Minibinder designs against a Roseomonas STY0301 family protein

Target sequence: MLRLAVIGLALTIVAPANGQEELPACPETIAVTDATQGAAPAGWQHFQRDMPHRLIDIRFYAGPPAEGRFVEPVAGSGRGTVVSMRYGLPAVEGPVWMSCVYAATAHVLVRQLTGPFPPHVRVNHDRADGRTFITYN

Starting binder sequence, 70 residues: MSKINVENPKLKKKAIKFLRKLGAEVDDDGRLLKEDYDVYLKEFPRVLFIVVFTKDGEIHNKKLKVDDED

Folding the sequences together gives this model.
């Protein structure tokens, strides 16, 4: 039954879920097509630049995003080139929504999160390369 | 010339005070008069997180809050 060790590895692939330990990933970029409110003024033309919008922030809402109730970080810190904002999502009452924020556009991606939430969520910004990313310690 | 962008005027005043306490030369409009400090801000309605990197490698951070002001 040494083939059960291989089956055991397959069972570790199917290991019991511990709930949501990691949040969904924000896309690193989005493409946005702006809509104009009619024809350009006389003598002017609408011109849409082909411009990818990079992820610049990740925020959370307590309840629907339209209500504008941001979850505040519990702490902010810096280390090396990285700035981190730490969130205590399990302490938030009610539904939590995640928001991906992008440069040079008002368009955001929003998603309702399903619990249980990771106890330590850090939203990081690395000043060296402009990356925004989440860590869980 | 860098300028701190803070929408809440009470939080802006607190941020300027904190920067001055660290030795930054910053005017009343939040303009950094020298490029000695690198400032990261994240603003929420009543809270501002500020992280300051100095040229000598120090890192200072603070959570600034506004009360219901009297």
């Amino acid at each position: 039954m040494l083939r059960l060790a291989v089956i055991g590895l397959a069972l570790t692939i199917v290991a019991p879920a511990n709930g949501q330990e990691e949040l969904p990933a924000c896309p690193e970029t989005i493409a946005v097509t702006d809509a104009t409110q009619g024809a350009a003024p006389a003598g002017w033309q609408h011109f849409q630049r082909d411009m990818p919008h990079r992820l610049i922030d990740i925020r959370f809402y307590a309840g629907p995003p339209a209500e504008g109730r941001f979850v505040e970080p519990v702490a902010g810190s810096g280390r090396g080139t990285v700035v981190s904002m730490r969130y205590g999502l399990p302490a938030v009452e009610g539904p939590v929504w995640m928001s991906c924020v992008y440069a040079a556009t008002a368009h955001v991606l929003v998603r309702q999160l399903t619990g249980p939430f990771p106890p330590h969520v850090r939203v990081n910004h690395d000043r060296a390369d402009g990356r925004t990313f989440i860590t869980y310690n | 010339m860098s300028k701190i962008n803070v929408e809440n005027p009470k939080l802006k005043k607190k941020a300027i005070k904190f920067l001055r306490k660290l030795g930054a030369e910053v005017d009343d409009d939040g303009r950094l008069l020298k490029e000695d400090y690198d400032v990261y801000l994240k603003e929420f309605p009543r809270v501002l997180f500020i992280v300051v990197f100095t040229k000598d490698g120090e890192i200072h951070n603070k959570k600034l809050k506004v009360d219901d002001e009297d």

The site lay mostly on target strands spanning D57–R59, V74–R79, V83–Y87 and V123–H125, with F70–P73, G80 and R127 in loops. The binder approached it with three strands, the first carrying interface positions 38–44, the second 47–53 and the third 59–63. All structures were computed, and every statement about binding rests on a prediction for the interface, not on a measurement. Each design was made from and compared with the reference, the best sequence up to that point.

Design 1. F53V with K63Y was predicted to impair binding severely. Binder F53 had rested against target V83 and R127, while K63 only grazed target P73. The mutant could not be placed reliably, so its contacts are unknown and neither mutation can be singled out.

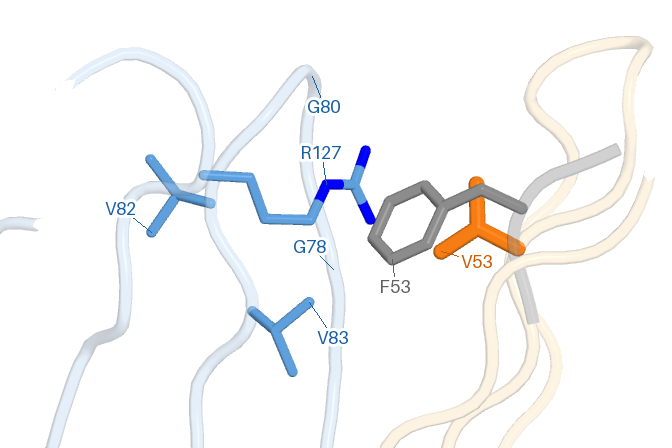
F53V near target V83 and R127, with the old side chain in gray, the new one in orange and target residues in blue. These views use one predicted model apiece and draw its polar contacts as dashes; the description keeps to bonds found in a majority of the models.

Design 2. With F44D, predicted binding was much weaker, and the binder's position was uncertain. The phenylalanine had lain against target R59, F70, E72 and P73. Aspartate probably could not cover that broad patch, and might also be repelled by E72.

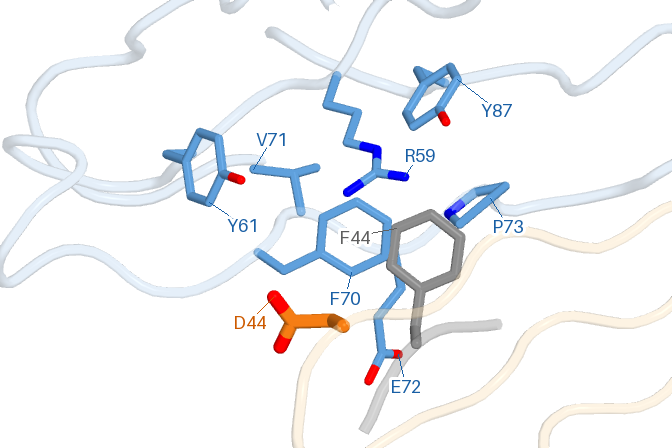
F44D with target R59, F70, E72 and P73.

Design 3. F49W was expected to enhance affinity and became the reference. Tryptophan kept the contacts with target P73, A75 and M85 and added V74 and G76, suggesting that a larger ring suited this stretch of small side chains. Binder K42 also left target M85 and gained hydrogen bonds to target Y87 and the I58 backbone.

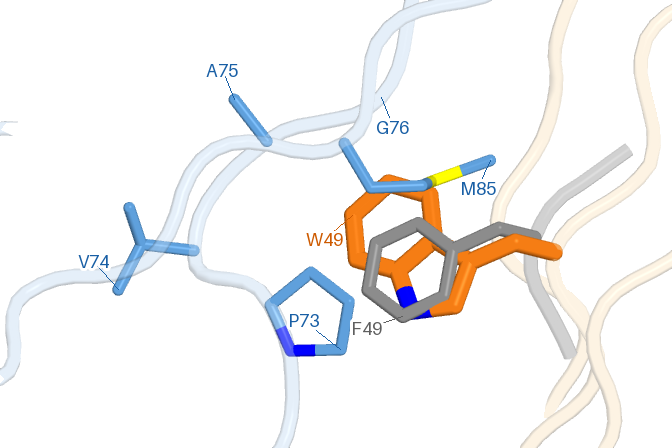
F49W with target P73–G76 and M85.

Design 4. F44Y with N61A improved predicted binding, and both were carried forward. Tyrosine retained the ring contacts with target F70, E72 and P73 and added a hydrogen bond to target Y87. Binder N61 had leaned on target S77, which alanine only brushed. Either mutation could have supplied the gain.

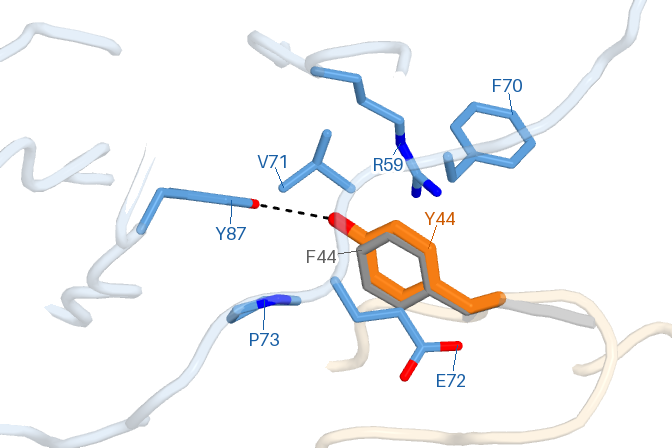
F44Y with target F70, E72, P73 and Y87.

Design 5. Y44F with I59F was predicted to bind worse. Binder position 44 lost its hydrogen bond to target Y87 but kept its ring contacts. At binder position 59, isoleucine had touched target G78 and R79, whereas phenylalanine lay against S77 and G78.

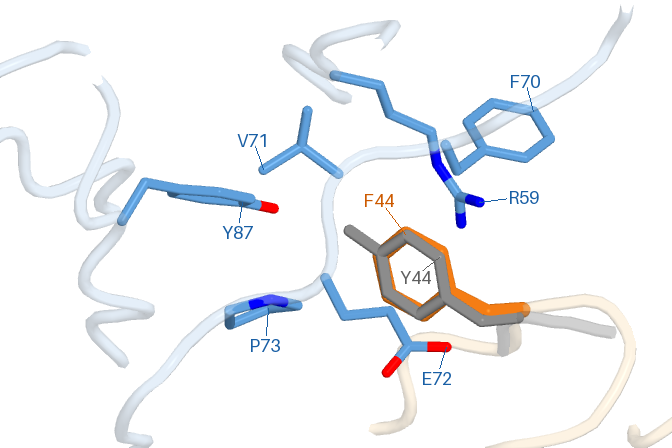
Y44F with target R59, F70, E72, P73 and Y87.

Design 6. For D38N with A61M, predicted binding was reduced. Asparagine stayed against target R127 but lacked the charge for aspartate's salt bridge. Methionine made fuller contact with target G76 and S77 than alanine had. The lost charge pair was a plausible cause, although it was not tested alone.

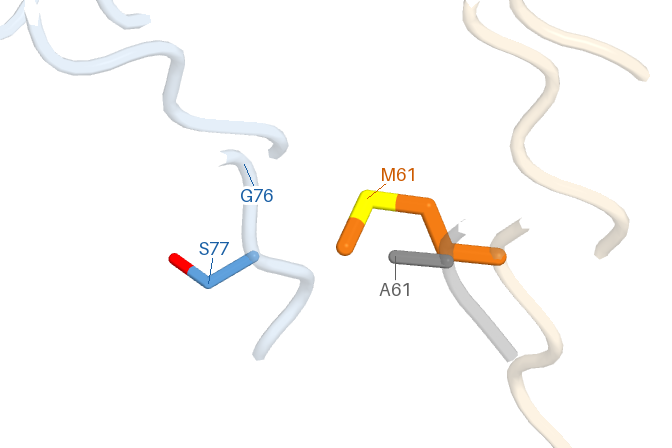
A61M with target G76 and S77.

Design 7. V47T with K63R gave stronger predicted binding and became the new reference. Threonine, similar in shape to valine, kept the contact with target E72 and added a hydrogen bond to it. Binder position 63 stayed peripheral, grazing target E72 before and P73 after. The hydrogen bond may have helped, but the two mutations were not separated.

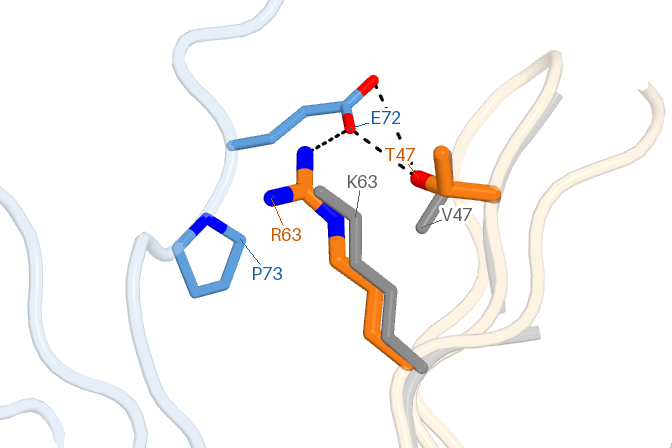
V47T and K63R with target E72 and P73.

Design 8. Y44F alone left predicted binding essentially unchanged, and tyrosine was retained. Phenylalanine gave up the hydrogen bond to target Y87 and the contact with R59 but still covered F70, E72 and P73. The ring therefore seemed to matter more than the hydroxyl. This pointed toward I59F as the cost in design 5, though the reference had since changed.

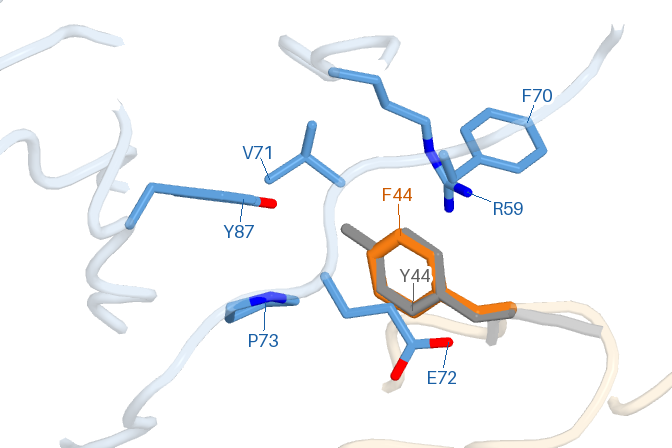
Y44F with target R59, F70, E72, P73 and Y87.

Design 9. K42V with I59E was expected to reduce affinity. The lysine had formed a salt bridge with target D57 and hydrogen bonds to Y87 and the I58 backbone, despite lying near the positive R59. Valine touched only target M85. Glutamate kept isoleucine's contacts and added a hydrogen bond to the target G80 backbone, which perhaps could not offset the lost lysine network.

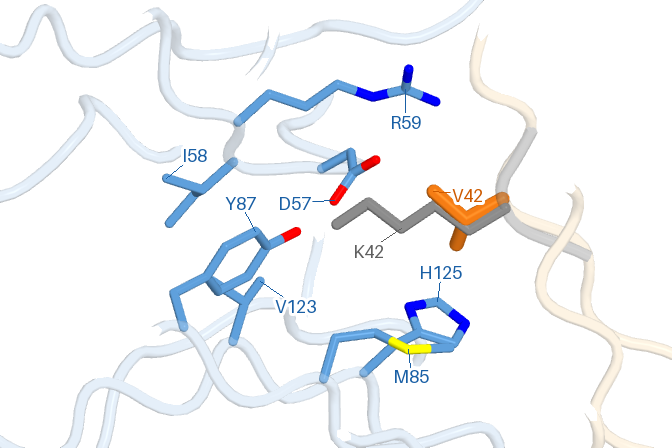
K42V with target D57, I58, R59, M85 and Y87.

Design 10. Predicted binding was weaker with V51W and I59R. Valine had touched only target V83, while tryptophan also reached G76 and M85 and hydrogen-bonded to the S77 backbone. Arginine bonded to the target G78 backbone but lost contact with R79. Binder Y40 lost target M85, and binder K42 its bond to target I58, so the added bulk may have disturbed neighboring contacts.

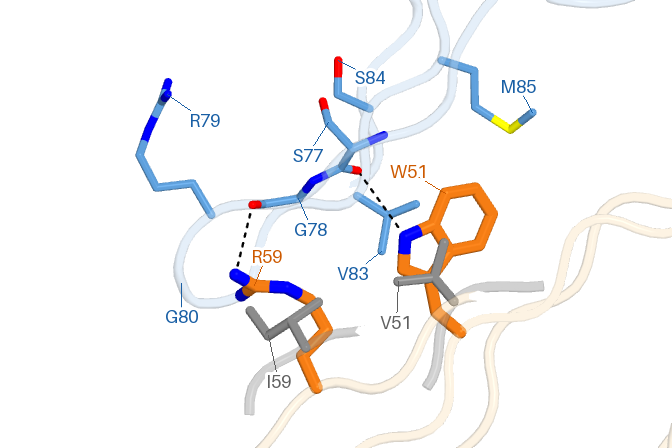
V51W and I59R with target S77–R79, V83 and M85.

Design 11. D38I with F53M was predicted to bind far worse. Isoleucine remained against target R127 without the salt bridge. Methionine abandoned the ring's contacts with target V83 and R127 and only skimmed G78–G80. Weakening both holds on R127 together may explain the size of the drop.

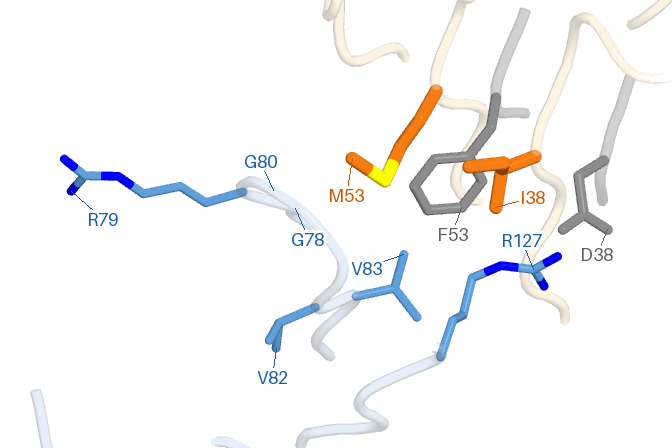
F53M and D38I with target G78–G80, V83 and R127.

Design 12. D38Y with W49M was predicted to impair binding. The salt bridge to target R127 disappeared, as did that residue's contact with binder F53. Methionine kept target P73, A75 and M85 but missed V74 and G76, which tryptophan had reached. Both mutations could have contributed.

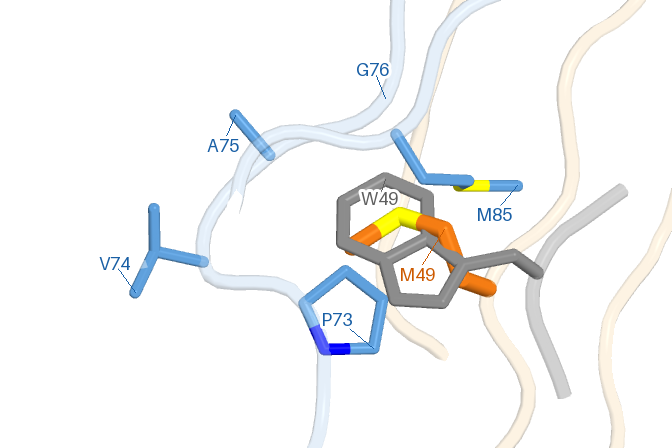
W49M with target P73–G76 and M85.

Design 13. K42H reduced predicted binding. Histidine hydrogen-bonded to target D57 and R59 and touched M85, but lost the salt bridge and the bonds to I58 and Y87. A shorter, mostly neutral side chain apparently could not replace lysine, even though it avoided a like charge beside target R59.

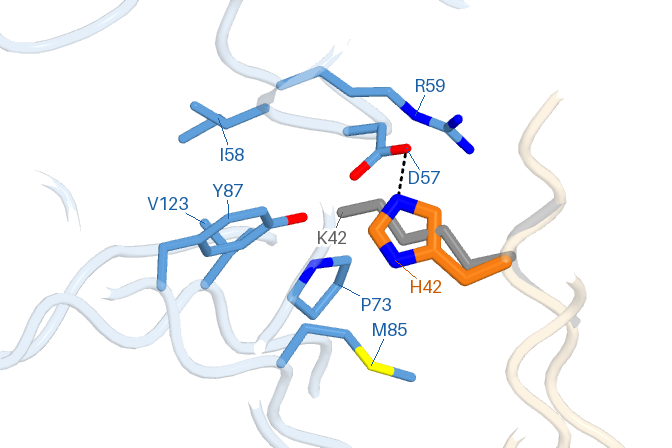
K42H with target D57, I58, R59, M85 and Y87.

Design 14. With E43Q and Y44S, predicted binding fell sharply. Binder position 43 kept its backbone hydrogen bond to target R59. Serine bonded to target R59 and E72 but lost tyrosine's contacts with F70, P73 and Y87. Removal of the ring was the likelier cause, in line with design 2.

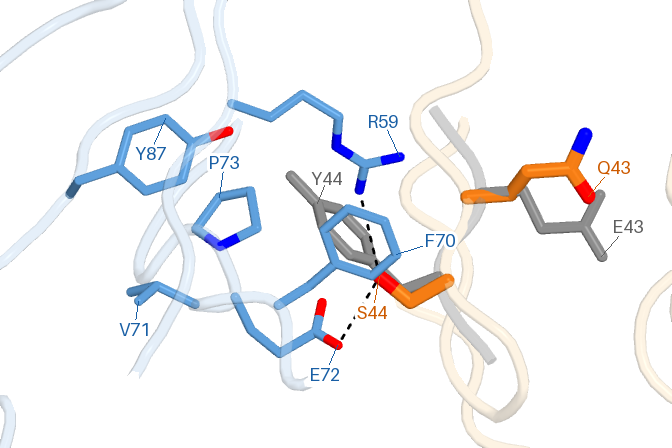
Y44S and E43Q with target R59, F70, E72, P73 and Y87.

Design 15. V51Y with F53Y was expected to lower affinity. Binder Y53 kept phenylalanine's contacts with target V83 and R127. Binder Y51 reached beyond target V83 to S77 and M85 and hydrogen-bonded to the S77 and S84 backbones. As in design 10, a large ring at 51 coincided with binder Y40 losing target M85, which may indicate crowding.

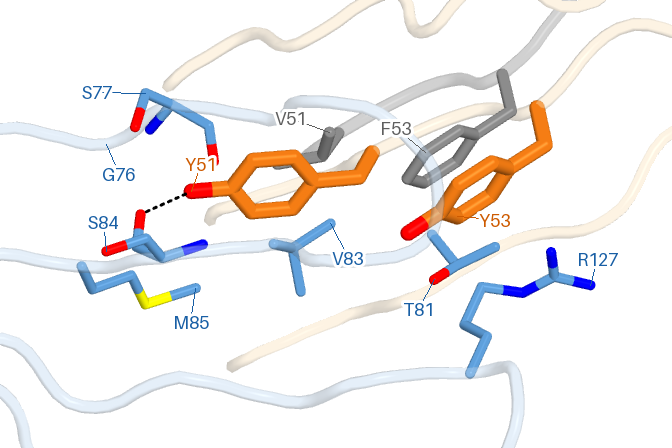
V51Y and F53Y with target S77, V83–M85 and R127.

Design 16. F53W made no appreciable difference to predicted binding and was not adopted. Tryptophan preserved the contacts with target V83 and R127 and added a hydrogen bond to the G80 backbone. The position seemed to tolerate a larger ring without profiting from it.

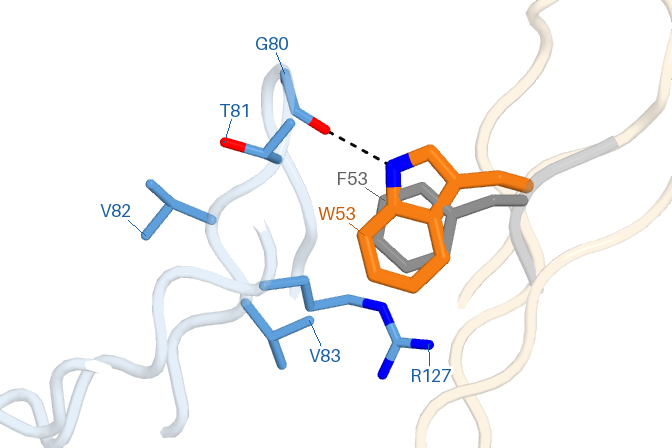
F53W with target G80, V83 and R127.

Design 17. Y44R was predicted to weaken binding greatly, and no dependable arrangement of the complex emerged. Arginine removed the ring that had covered target F70, E72 and P73 and may have been repelled by target R59. Together with F44D, this suggested that neither charge could substitute for an aromatic ring.

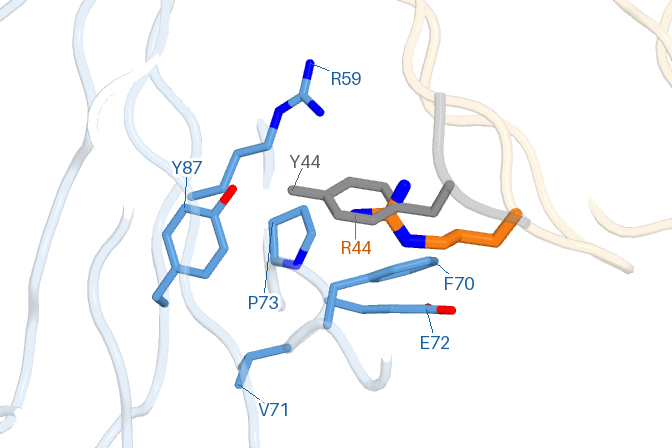
Y44R with target R59, F70, E72 and P73.

The best overall was design 7, which carried F44Y, V47T, F49W, N61A and K63R. It had a confidently modelled interface and was predicted to bind far better than the starting binder.

Final binder sequence: MSKINVENPKLKKKAIKFLRKLGAEVDDDGRLLKEDYDVYLKEYPRTLWIVVFTKDGEIHAKRLKVDDED

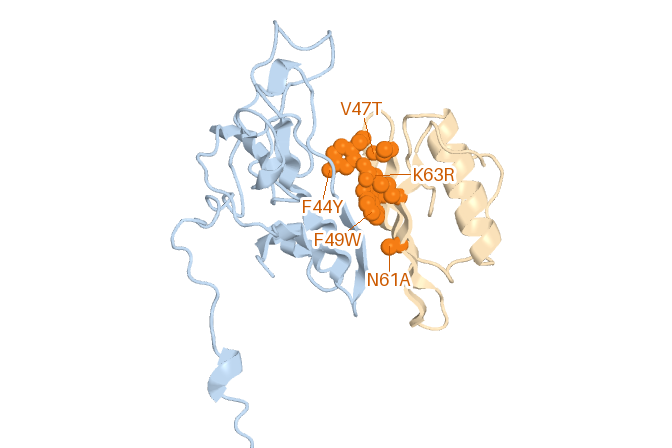
The final complex, with the target in pale blue, the binder in pale orange and side chains that differ from the start as orange spheres.

For this target, the predictions favored three aromatic binder positions: tyrosine or phenylalanine at 44 against target F70, E72 and P73, tryptophan at 49 across target P73–G76 and M85, and phenylalanine or tryptophan at 53 against target V83 and R127. They also favored lysine at 42, paired with target D57. On evidence from combined mutations only, they favored aspartate at 38 beside target R127, threonine at 47 beside target E72, and the original valine at 51 and isoleucine at 59. Binder Y40, against target V83, M85 and H125, and P45, against target F70, completed the interface but were never varied.

The predictions argued against small or charged residues at 44, losing the ring at 53, removing either salt bridge, and probably large rings at 51. Extra hydrogen bonds did not reliably improve predicted binding, especially when they came at the expense of aromatic packing or a charge pair.